Target: BclA C-terminal domain-containing protein

Target sequence: MILGGTNIPLSNNQSLGNFTVNASNDIFTIPVTGRYHLTYQVNTTTSLLAGTRLLLNASTPIPGSIFSPTLSTSNYSNNLITNLNAGNTISLQLFGILSVVNLVGGGSTGASLTIIRID

Starting antibody Fv, numbered sequentially along each chain: VH: EVQLVQSGAEVKKPGASVKVSCKASGYTSTRSYDHWVRQAPGQGLEWIGGIFPPSGYTKYRRKFQGRVTMTADTSTSTVYMELSSLRSEDTAVYYCTRIDMNDPFGEKEYWGQGTLVTVSS VL: DVQVTQSPSSLSASVGDRVTITCRSSQSISYILGYYLLSWYLHKPGKAPQLLIYGASNRASGVPDRFSGSGSGTDFTLTISSLQPEDFATYYCLQFYNYRGTFGQGTKVEIK

Computed backbone of the complex, before any changes:
Amino acid sequence: MILGGTNIPLSNNQSLGNFTVNASNDIFTIPVTGRYHLTYQVNTTTSLLAGTRLLLNASTPIPGSIFSPTLSTSNYSNNLITNLNAGNTISLQLFGILSVVNLVGGGSTGASLTIIRID
Amino acid sequence: EVQLVQSGAEVKKPGASVKVSCKASGYTSTRSYDHWVRQAPGQGLEWIGGIFPPSGYTKYRRKFQGRVTMTADTSTSTVYMELSSLRSEDTAVYYCTRIDMNDPFGEKEYWGQGTLVTVSS
Amino acid sequence: DVQVTQSPSSLSASVGDRVTITCRSSQSISYILGYYLLSWYLHKPGKAPQLLIYGASNRASGVPDRFSGSGSGTDFTLTISSLQPEDFATYYCLQFYNYRGTFGQGTKVEIK
């Protein structure tokens, strides 16, 4: 996806428990209805005029998850608490991209997503 | 429904400037990349430049650098393209376009109706 | 600036023919996420360009199945599997790199 966004694959260092993930490692399925703490970061090698967000069920931005800076940046993060139902999916999206995107590597975190049920 | 409405046709003499407006209606997103495309008679589409209205960040094709200025008025949802030192080869239909940077699929874009700019002596 | 070369510049074909149009970019637009900033447009006189394909290979909403896009790196192809009378138009590819767009020079498709 060029201009509206790109789901970020999160294939390294997974600790899924009862969560499941699709073959591309970019869509995660919630196993149990509950209240969740969600946190993410994305680190790019160059500054972009992009934003980051979490998508509920592939297409709906989760309120409170959106980080949309007006100046270019290479570091994106957010966290929130929200209710989710069993079977919902969560994906991490980098959106508004009109340039080449590479994530930081070499032992440094390029992207991470943490989903924790809190009750 | 989103509509982009451009200002009306213009006739200019060589050396003058033209400023074309493009107003968005029905659009509620504050994050877009707006760019301008022209087509001269008998020619293909030519990209001129773009603007990111939240910050006013602009990028121009090098051949237009120094002659084109793009601005945005976010309070009226309007972007402008000004082209100076007009020449006869600047005669073209000018289109504004808006790429919705919030669209999760990245396919939503909108085009204005076009503005004919005629440069003649 | 990125250069984008589109071929052929024109072609004549009959209804039902398979049509192939190519774009070559002077700059690879691949990035680690596997997406390309390459789109295909249909343009008829007196109308604004219509998006057909985005991200090199994704059909826009409402675009018939006969249109498909493929390619990677620097080389991209638009295919019309069975040309219809309404497909008489000029086709353009558009590449974005570093927030700058570049159009190919266009391919005029004429129906015999």
């Amino acid at each position: 996806m060029i201009l509206g966004g790109t789901n970020i694959p999160l294939s390294n260092n997974q600790s899924l428990g009862n969560f499941t993930v699709n073959a591309s490692n970019d869509i995660f399925t919630i196993p149990v209805t509950g209240r969740y703490h969600l946190t993410y970061q994305v680190n790019t090698t160059t500054s972009l005029l992009a934003g980051t967000r979490l998508l509920l069920n592939a297409s709906t931005p989760i309120p409170g998850s959106i980080f949309s800076p007006t100046l270019s940046t290479s570091n994106y993060s957010n966290n929130l608490i929200t209710n989710l139902n069993a079977g919902n999916t969560i994906s991490l999206q980098l959106f508004g991209i009109l340039s080449v995107v590479n994530l930081v590597g070499g032992g440094s975190t390029g992207a991470s997503l943490t989903i924790i049920r809190i009750d | 429904e989103v509509q982009l409405v451009q200002s009306g046709a213009e006739v200019k003499k060589p050396g003058a400037s033209v400023k074309v407006s493009c107003k968005a209606s029905g659009y509620t997103s504050t994050r877009s990349y707006d760019h301008w495309v022209r087509q001269a008679p008998g020619q293909g589409l030519e990209w001129i430049g773009g603007i990111f209205p939240p910050s006013g960040y602009t990028k121009y094709r090098r051949k237009f650098q120094g002659r084109v200025t793009m601005t945005a008025d976010t309070s009226t949802s309007t972007v402008y393209m000004e082209l100076s030192s007009l020449r006869s080869e600047d005669t073209a239909v000018y289109y504004c376009t808006r790429i919705d940077m919030n669209d999760p699929f990245g396919e939503k874009e909108y085009w204005g109706q076009g503005t004919l700019v005629t440069v003649s002596s | 600036d990125v250069q984008v070369t589109q071929s052929p510049s024109s072609l004549s074909a009959s209804v039902g023919d398979r049509v192939t149009i190519t774009c070559r970019s002077s700059q690879s637009i691949s990035y680690i996420l596997g997406y390309y900033l390459l789109s295909w447009y249909l343009h008829k006189p007196g109308k604004a360009p219509q998006l057909l394909i985005y991200g090199a290979s994704n059909r826009a909403s409402g675009v018939p199945d006969r249109f498909s896009g493929s390619g990677s790196g620097t080389d991209f192809t638009l295919t019309i599997s069975s040309l219809q009378p309404e497909d008489f138009a000029t086709y353009y590819c558009l590449q974005f790199y570093n927030y700058r767009g570049t159009f190919g020079q266009g391919t005029k498709v004429e129906i015999k």

Binding was never measured; all structures and outcomes below were computational predictions.

## Trial 1: heavy-chain E107D

Heavy-chain E107, in CDR-H3, only grazed target M1. Under E107D, predicted affinity hardly moved. The shorter aspartate grazed target I2 instead, and light-chain N98 lost its backbone hydrogen bond with target L98. Neither acid seemed to contribute much, and the starting design remained the running best.

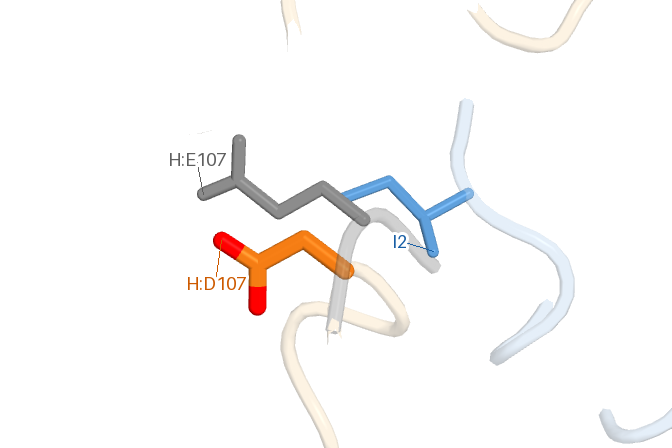
Heavy-chain E107D beside target I2, with the old side chain in gray, the new one in orange and target residues in blue. The close-ups each come from a single predicted structure, whose polar contacts are dashed; some don't hold up in repeat predictions, and the text doesn't count them.

## Trial 2: heavy-chain D103S

Heavy-chain D103, in CDR-H3, made marginal contact with target R53. With D103S in place, the binder outperformed the running best in the prediction, and the mutation was kept.

The serine formed a backbone-to-backbone hydrogen bond with target G96, and the pose shifted. Heavy-chain I99 moved from target L3 to L98, heavy-chain F105 moved from target S59 to G5 and T6, and heavy-chain P104 lost its hydrogen bond to target Q93. A small, neutral residue may have let the loop settle more favorably.

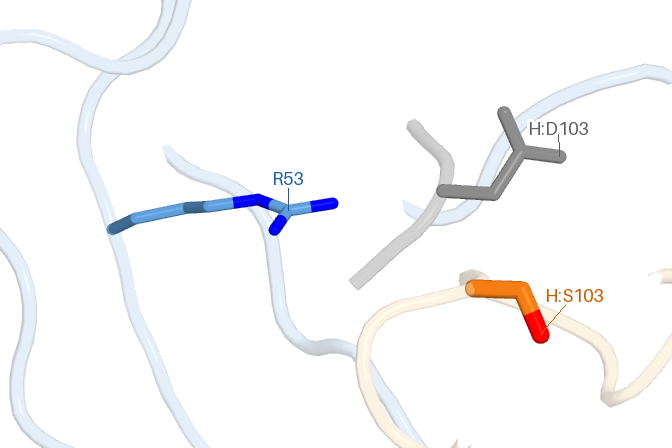
Heavy-chain D103S with target R53.

## Trial 3: heavy-chain P54L

Heavy-chain P54, in CDR-H2, rested against target T70. The computed binding verdict on P54L was much worse, and it was dropped. Leucine still reached T70, but heavy-chain F52 lost its contact there and heavy-chain S55 lost its hydrogen bond to that residue's backbone. Proline's rigid ring probably held these neighbors in position.

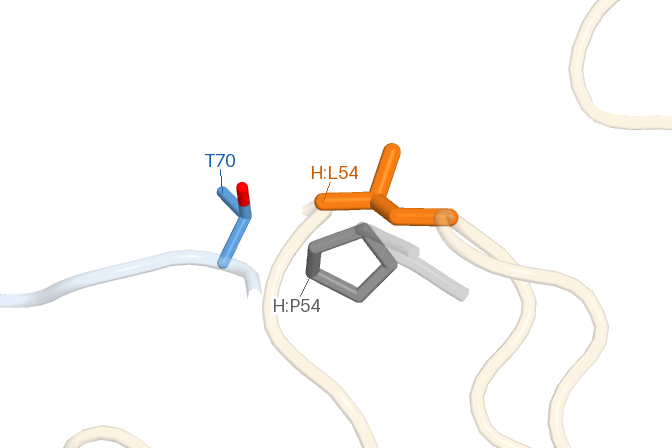
Heavy-chain P54L with target T70.

## Trial 4: light-chain I29L + F96W

Light-chain I29, in CDR-L1, brushed target V100, while light-chain F96, in CDR-L3, lay against target L98. Once I29L + F96W was made, the binder was predicted to grip more tightly than the running best. Both mutations were carried forward.

The new leucine had no stable target contact in this model. Tryptophan stayed on target L98, and light-chain N98 gained a backbone hydrogen bond with that residue. The larger ring may have seated CDR-L3 better, but neither mutation was tested alone.

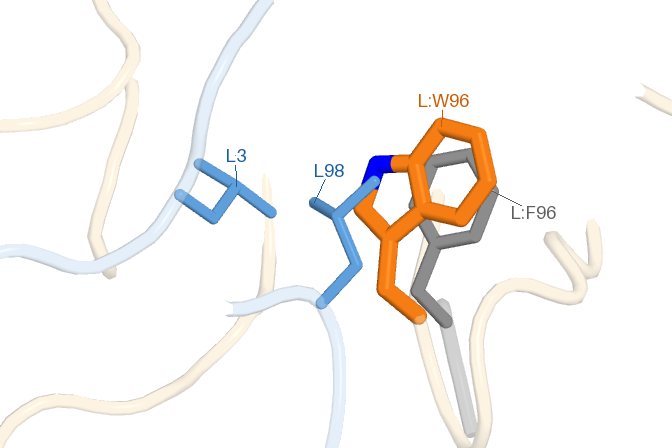
Light-chain F96W with target L3 and L98.

## Trial 5: heavy-chain F105Y

Heavy-chain F105, in CDR-H3, lay over target G5. Under F105Y, modelled affinity stayed about level, so phenylalanine was retained. Tyrosine covered target G5 and T6. Glycine leaves the backbone accessible to a flat ring, which probably suited either residue, with little benefit from the hydroxyl.

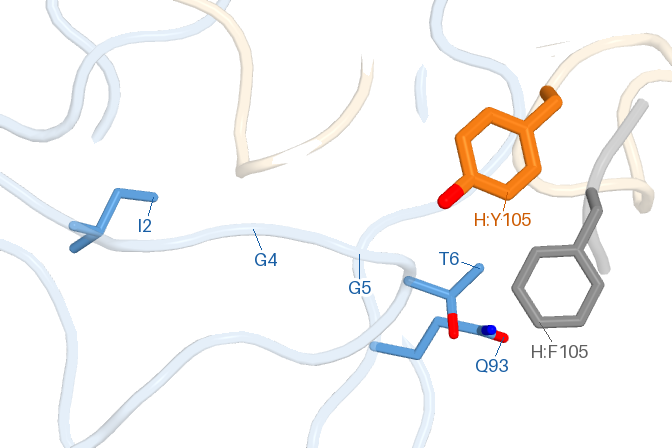
Heavy-chain F105Y with target I2, G4, G5, T6 and Q93.

## Trial 6: heavy-chain K108M + light-chain L37G

Heavy-chain K108, in CDR-H3, had no lasting target contact, whereas light-chain L37, in CDR-L1, pressed against target L98 and S99. With K108M + L37G in place, the binder was predicted to fall far short of the running best, and both were dropped.

Neither new residue engaged the target. Heavy-chain R31 lost hydrogen bonds to the backbone of target L49 and A50, although heavy-chain Y33 and M101 gained bonds to target L49 and G96, respectively. Removing nonpolar cover from target L98 was a plausible cause, though the two mutations' effects could not be separated.

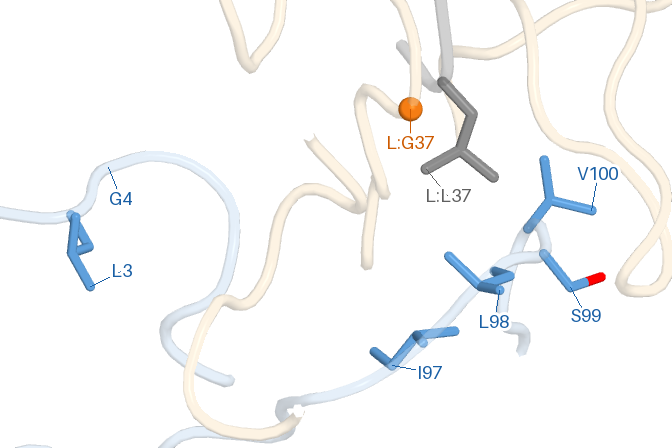
Light-chain L37G with target L3, G4 and I97 through V100.

## Trial 7: heavy-chain P54H

This mutation replaced the CDR-H2 proline that touched target T70. The predicted verdict on P54H was weaker binding, so proline stayed. Histidine made no consistent contact, heavy-chain F52 again left target T70, and heavy-chain R31 traded bonds to the backbone of target S68 and P69 for other contacts. As with leucine, losing proline's constraint may have disturbed the surrounding residues.

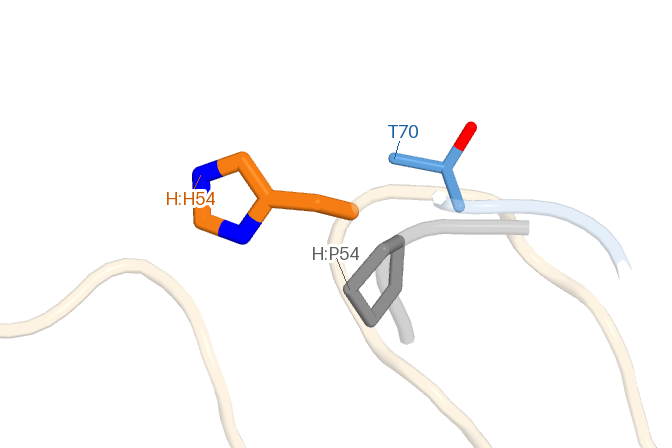
Heavy-chain P54H with target T70.

## Trial 8: heavy-chain E109D + light-chain Y99T

Heavy-chain E109, in CDR-H3, had no regular partner on the target. Light-chain Y99, in CDR-L3, nestled among target L48, L49 and L98 and hydrogen-bonded to the backbone of the latter two. Once E109D + Y99T was made, the expected grip was far looser than that of the running best, and the pair was discarded.

The binder could not be placed reliably, so no new contacts could be read. Loss of the tyrosine seemed the likelier cause, though this trial did not isolate it.

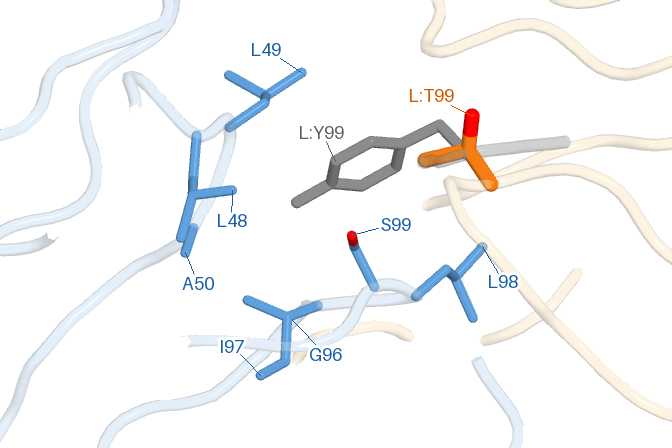
Light-chain Y99T with target L48 through A50 and G96 through S99.

## Trial 9: light-chain Y54F

Light-chain Y54, a framework residue, made no persistent target contact in the running best. Under Y54F, computed affinity was essentially unchanged, and tyrosine was retained. Phenylalanine was equally uninvolved, suggesting that the hydroxyl mattered little to the interface.

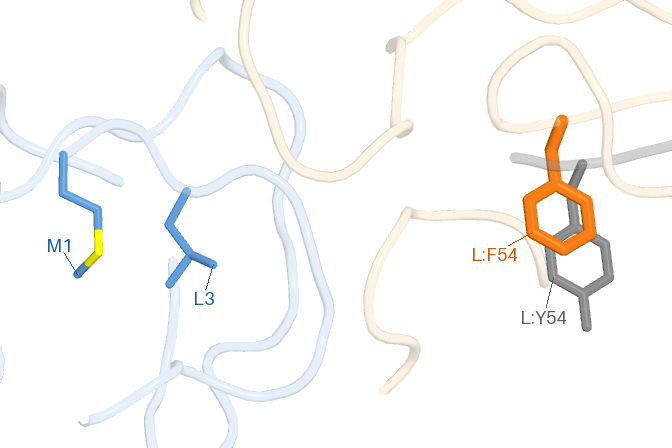
Light-chain Y54F with target M1 and L3.

## Trial 10: heavy-chain S55V + light-chain S30G

Heavy-chain S55, in CDR-H2, hydrogen-bonded to the backbone of target T70, and light-chain S30, in CDR-L1, skimmed target V100. With S55V + S30G in place, the binder was predicted to underperform the running best. Neither mutation was kept.

Glycine still skimmed V100, while valine, lacking a hydroxyl, simply leaned on T70. Heavy-chain R31 also lost its bonds to the backbone of target S68 and P69. New nonpolar contacts apparently failed to repay the lost hydrogen bonds, although added flexibility from glycine could also have contributed.

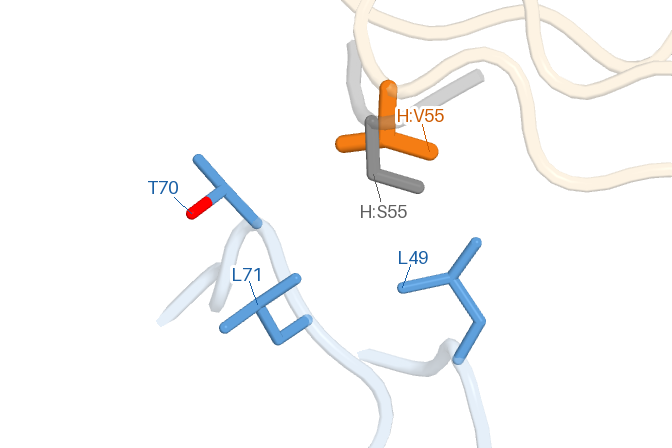
Heavy-chain S55V with target L49, T70 and L71.

## Trial 11: light-chain Y99I

Light-chain Y99, which contacted target L48, L49 and L98, was now changed alone. The modelled binding verdict on Y99I was far worse, and tyrosine stayed. No dependable bound arrangement emerged. Hydrophobicity alone appeared insufficient here, since isoleucine offers neither a broad ring nor a hydroxyl to bond with the backbone of target L49.

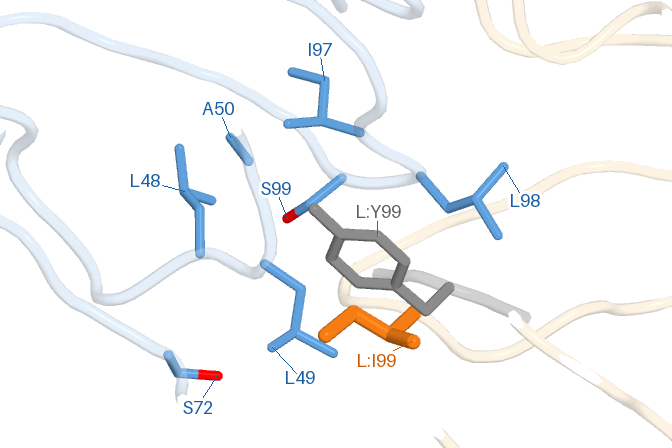
Light-chain Y99I with target L48 through A50, S72 and I97 through S99.

## Trial 12: heavy-chain M101G

Heavy-chain M101, in CDR-H3, sat against target G96. Once M101G was made, the binder was expected to hold the target far more loosely than the running best, so methionine was retained. The complex was too uncertain to assign contacts. Glycine may have left a cavity, made the loop too flexible, or both.

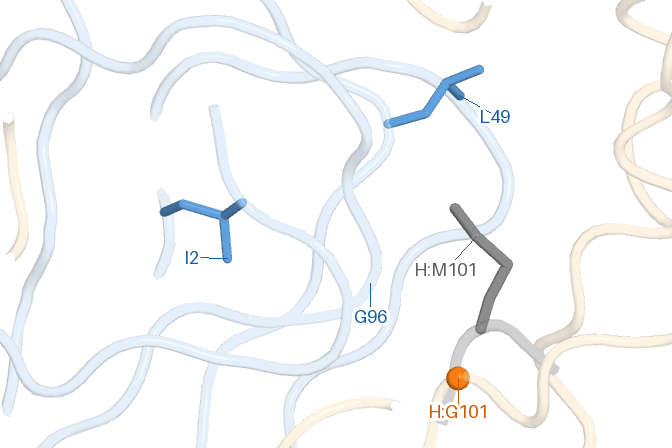
Heavy-chain M101G with target I2, L49 and G96.

## Trial 13: light-chain Y31S

Light-chain Y31, in CDR-L1, leaned on target V100. Under Y31S, predicted affinity moved upward, and the mutation joined the running best.

Serine hydrogen-bonded to the backbone of target V101. Light-chain I32 gained a backbone bond with the same residue, and light-chain L33 gained contacts with target I8 and V101. Removing the bulky ring probably let the loop approach closely enough to pair with the target backbone.

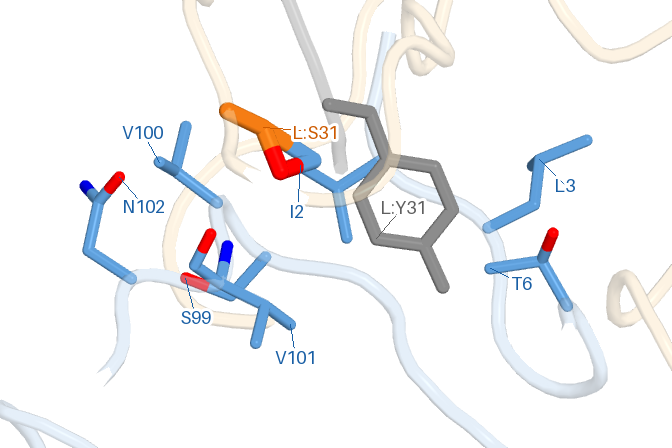
Light-chain Y31S with target I2, L3, T6 and S99 through N102.

## Trial 14: heavy-chain F52S + light-chain Y99N

Heavy-chain F52, in CDR-H2, bridged target L49 and T70, while light-chain Y99 contacted target L48, L49, L98 and S99. With F52S + Y99N in place, the binder trailed the running best by a wide margin in the prediction, and both were dropped.

Serine scarcely reached T70. Asparagine kept contact with L49 and the backbone bond with L98, but lost the other packing and the hydrogen bond to L49. Stripping both rings from this leucine-rich patch likely caused the decline, in unknown shares.

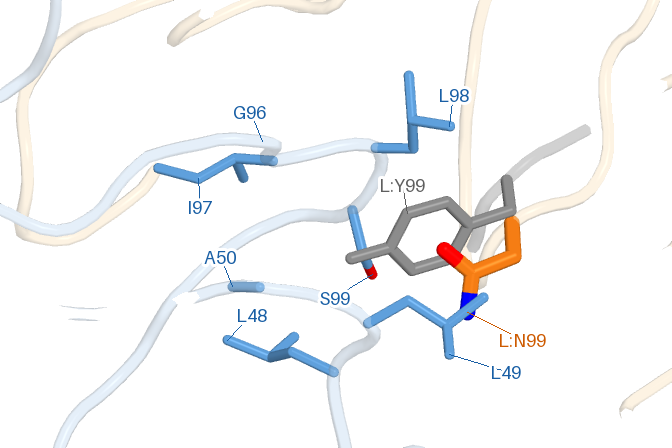
Light-chain Y99N with target L48 through A50 and G96 through S99.

## Final design

The best design came from trial 13 and carried heavy-chain D103S with light-chain I29L + Y31S + F96W. Its predicted binding was far better than that of the start, and its interface was modelled with moderate confidence.

Final sequence: VH: EVQLVQSGAEVKKPGASVKVSCKASGYTSTRSYDHWVRQAPGQGLEWIGGIFPPSGYTKYRRKFQGRVTMTADTSTSTVYMELSSLRSEDTAVYYCTRIDMNSPFGEKEYWGQGTLVTVSS VL: DVQVTQSPSSLSASVGDRVTITCRSSQSLSSILGYYLLSWYLHKPGKAPQLLIYGASNRASGVPDRFSGSGSGTDFTLTISSLQPEDFATYYCLQWYNYRGTFGQGTKVEIK

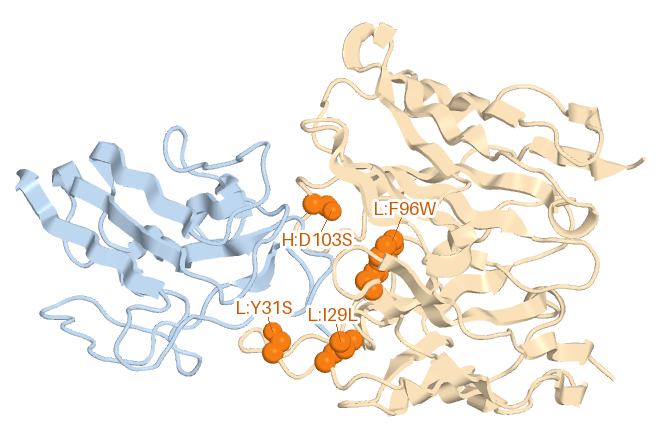
The whole final complex, with the target in pale blue, the binder in pale orange and side chains that differ from the start as orange spheres.

## What the predictions favored

The predictions favored large nonpolar side chains around target L49, G96 and L98. Single mutations supported tyrosine at light-chain 99 and methionine at heavy-chain 101. Support for heavy-chain F52 and light-chain L37 and W96 came only from contacts and paired mutations. Over target G5 and T6, either phenylalanine or tyrosine served at heavy-chain 105.

Where loops met the target backbone, small polar residues were favored: serine at heavy-chain 103 near target G96, at light-chain 31 beside target V101 and, less certainly, at heavy-chain 55 beside target T70. Proline was preferred at heavy-chain 54. Heavy-chain R31 was never mutated, but several poorer variants lost some of its hydrogen bonds to the target backbone.

The changes to avoid were shrinking the central nonpolar residues, replacing that proline and putting a bulky ring at light-chain 31. Conservative swaps at the margins, at heavy-chain 107 and light-chain 54, made little predicted difference.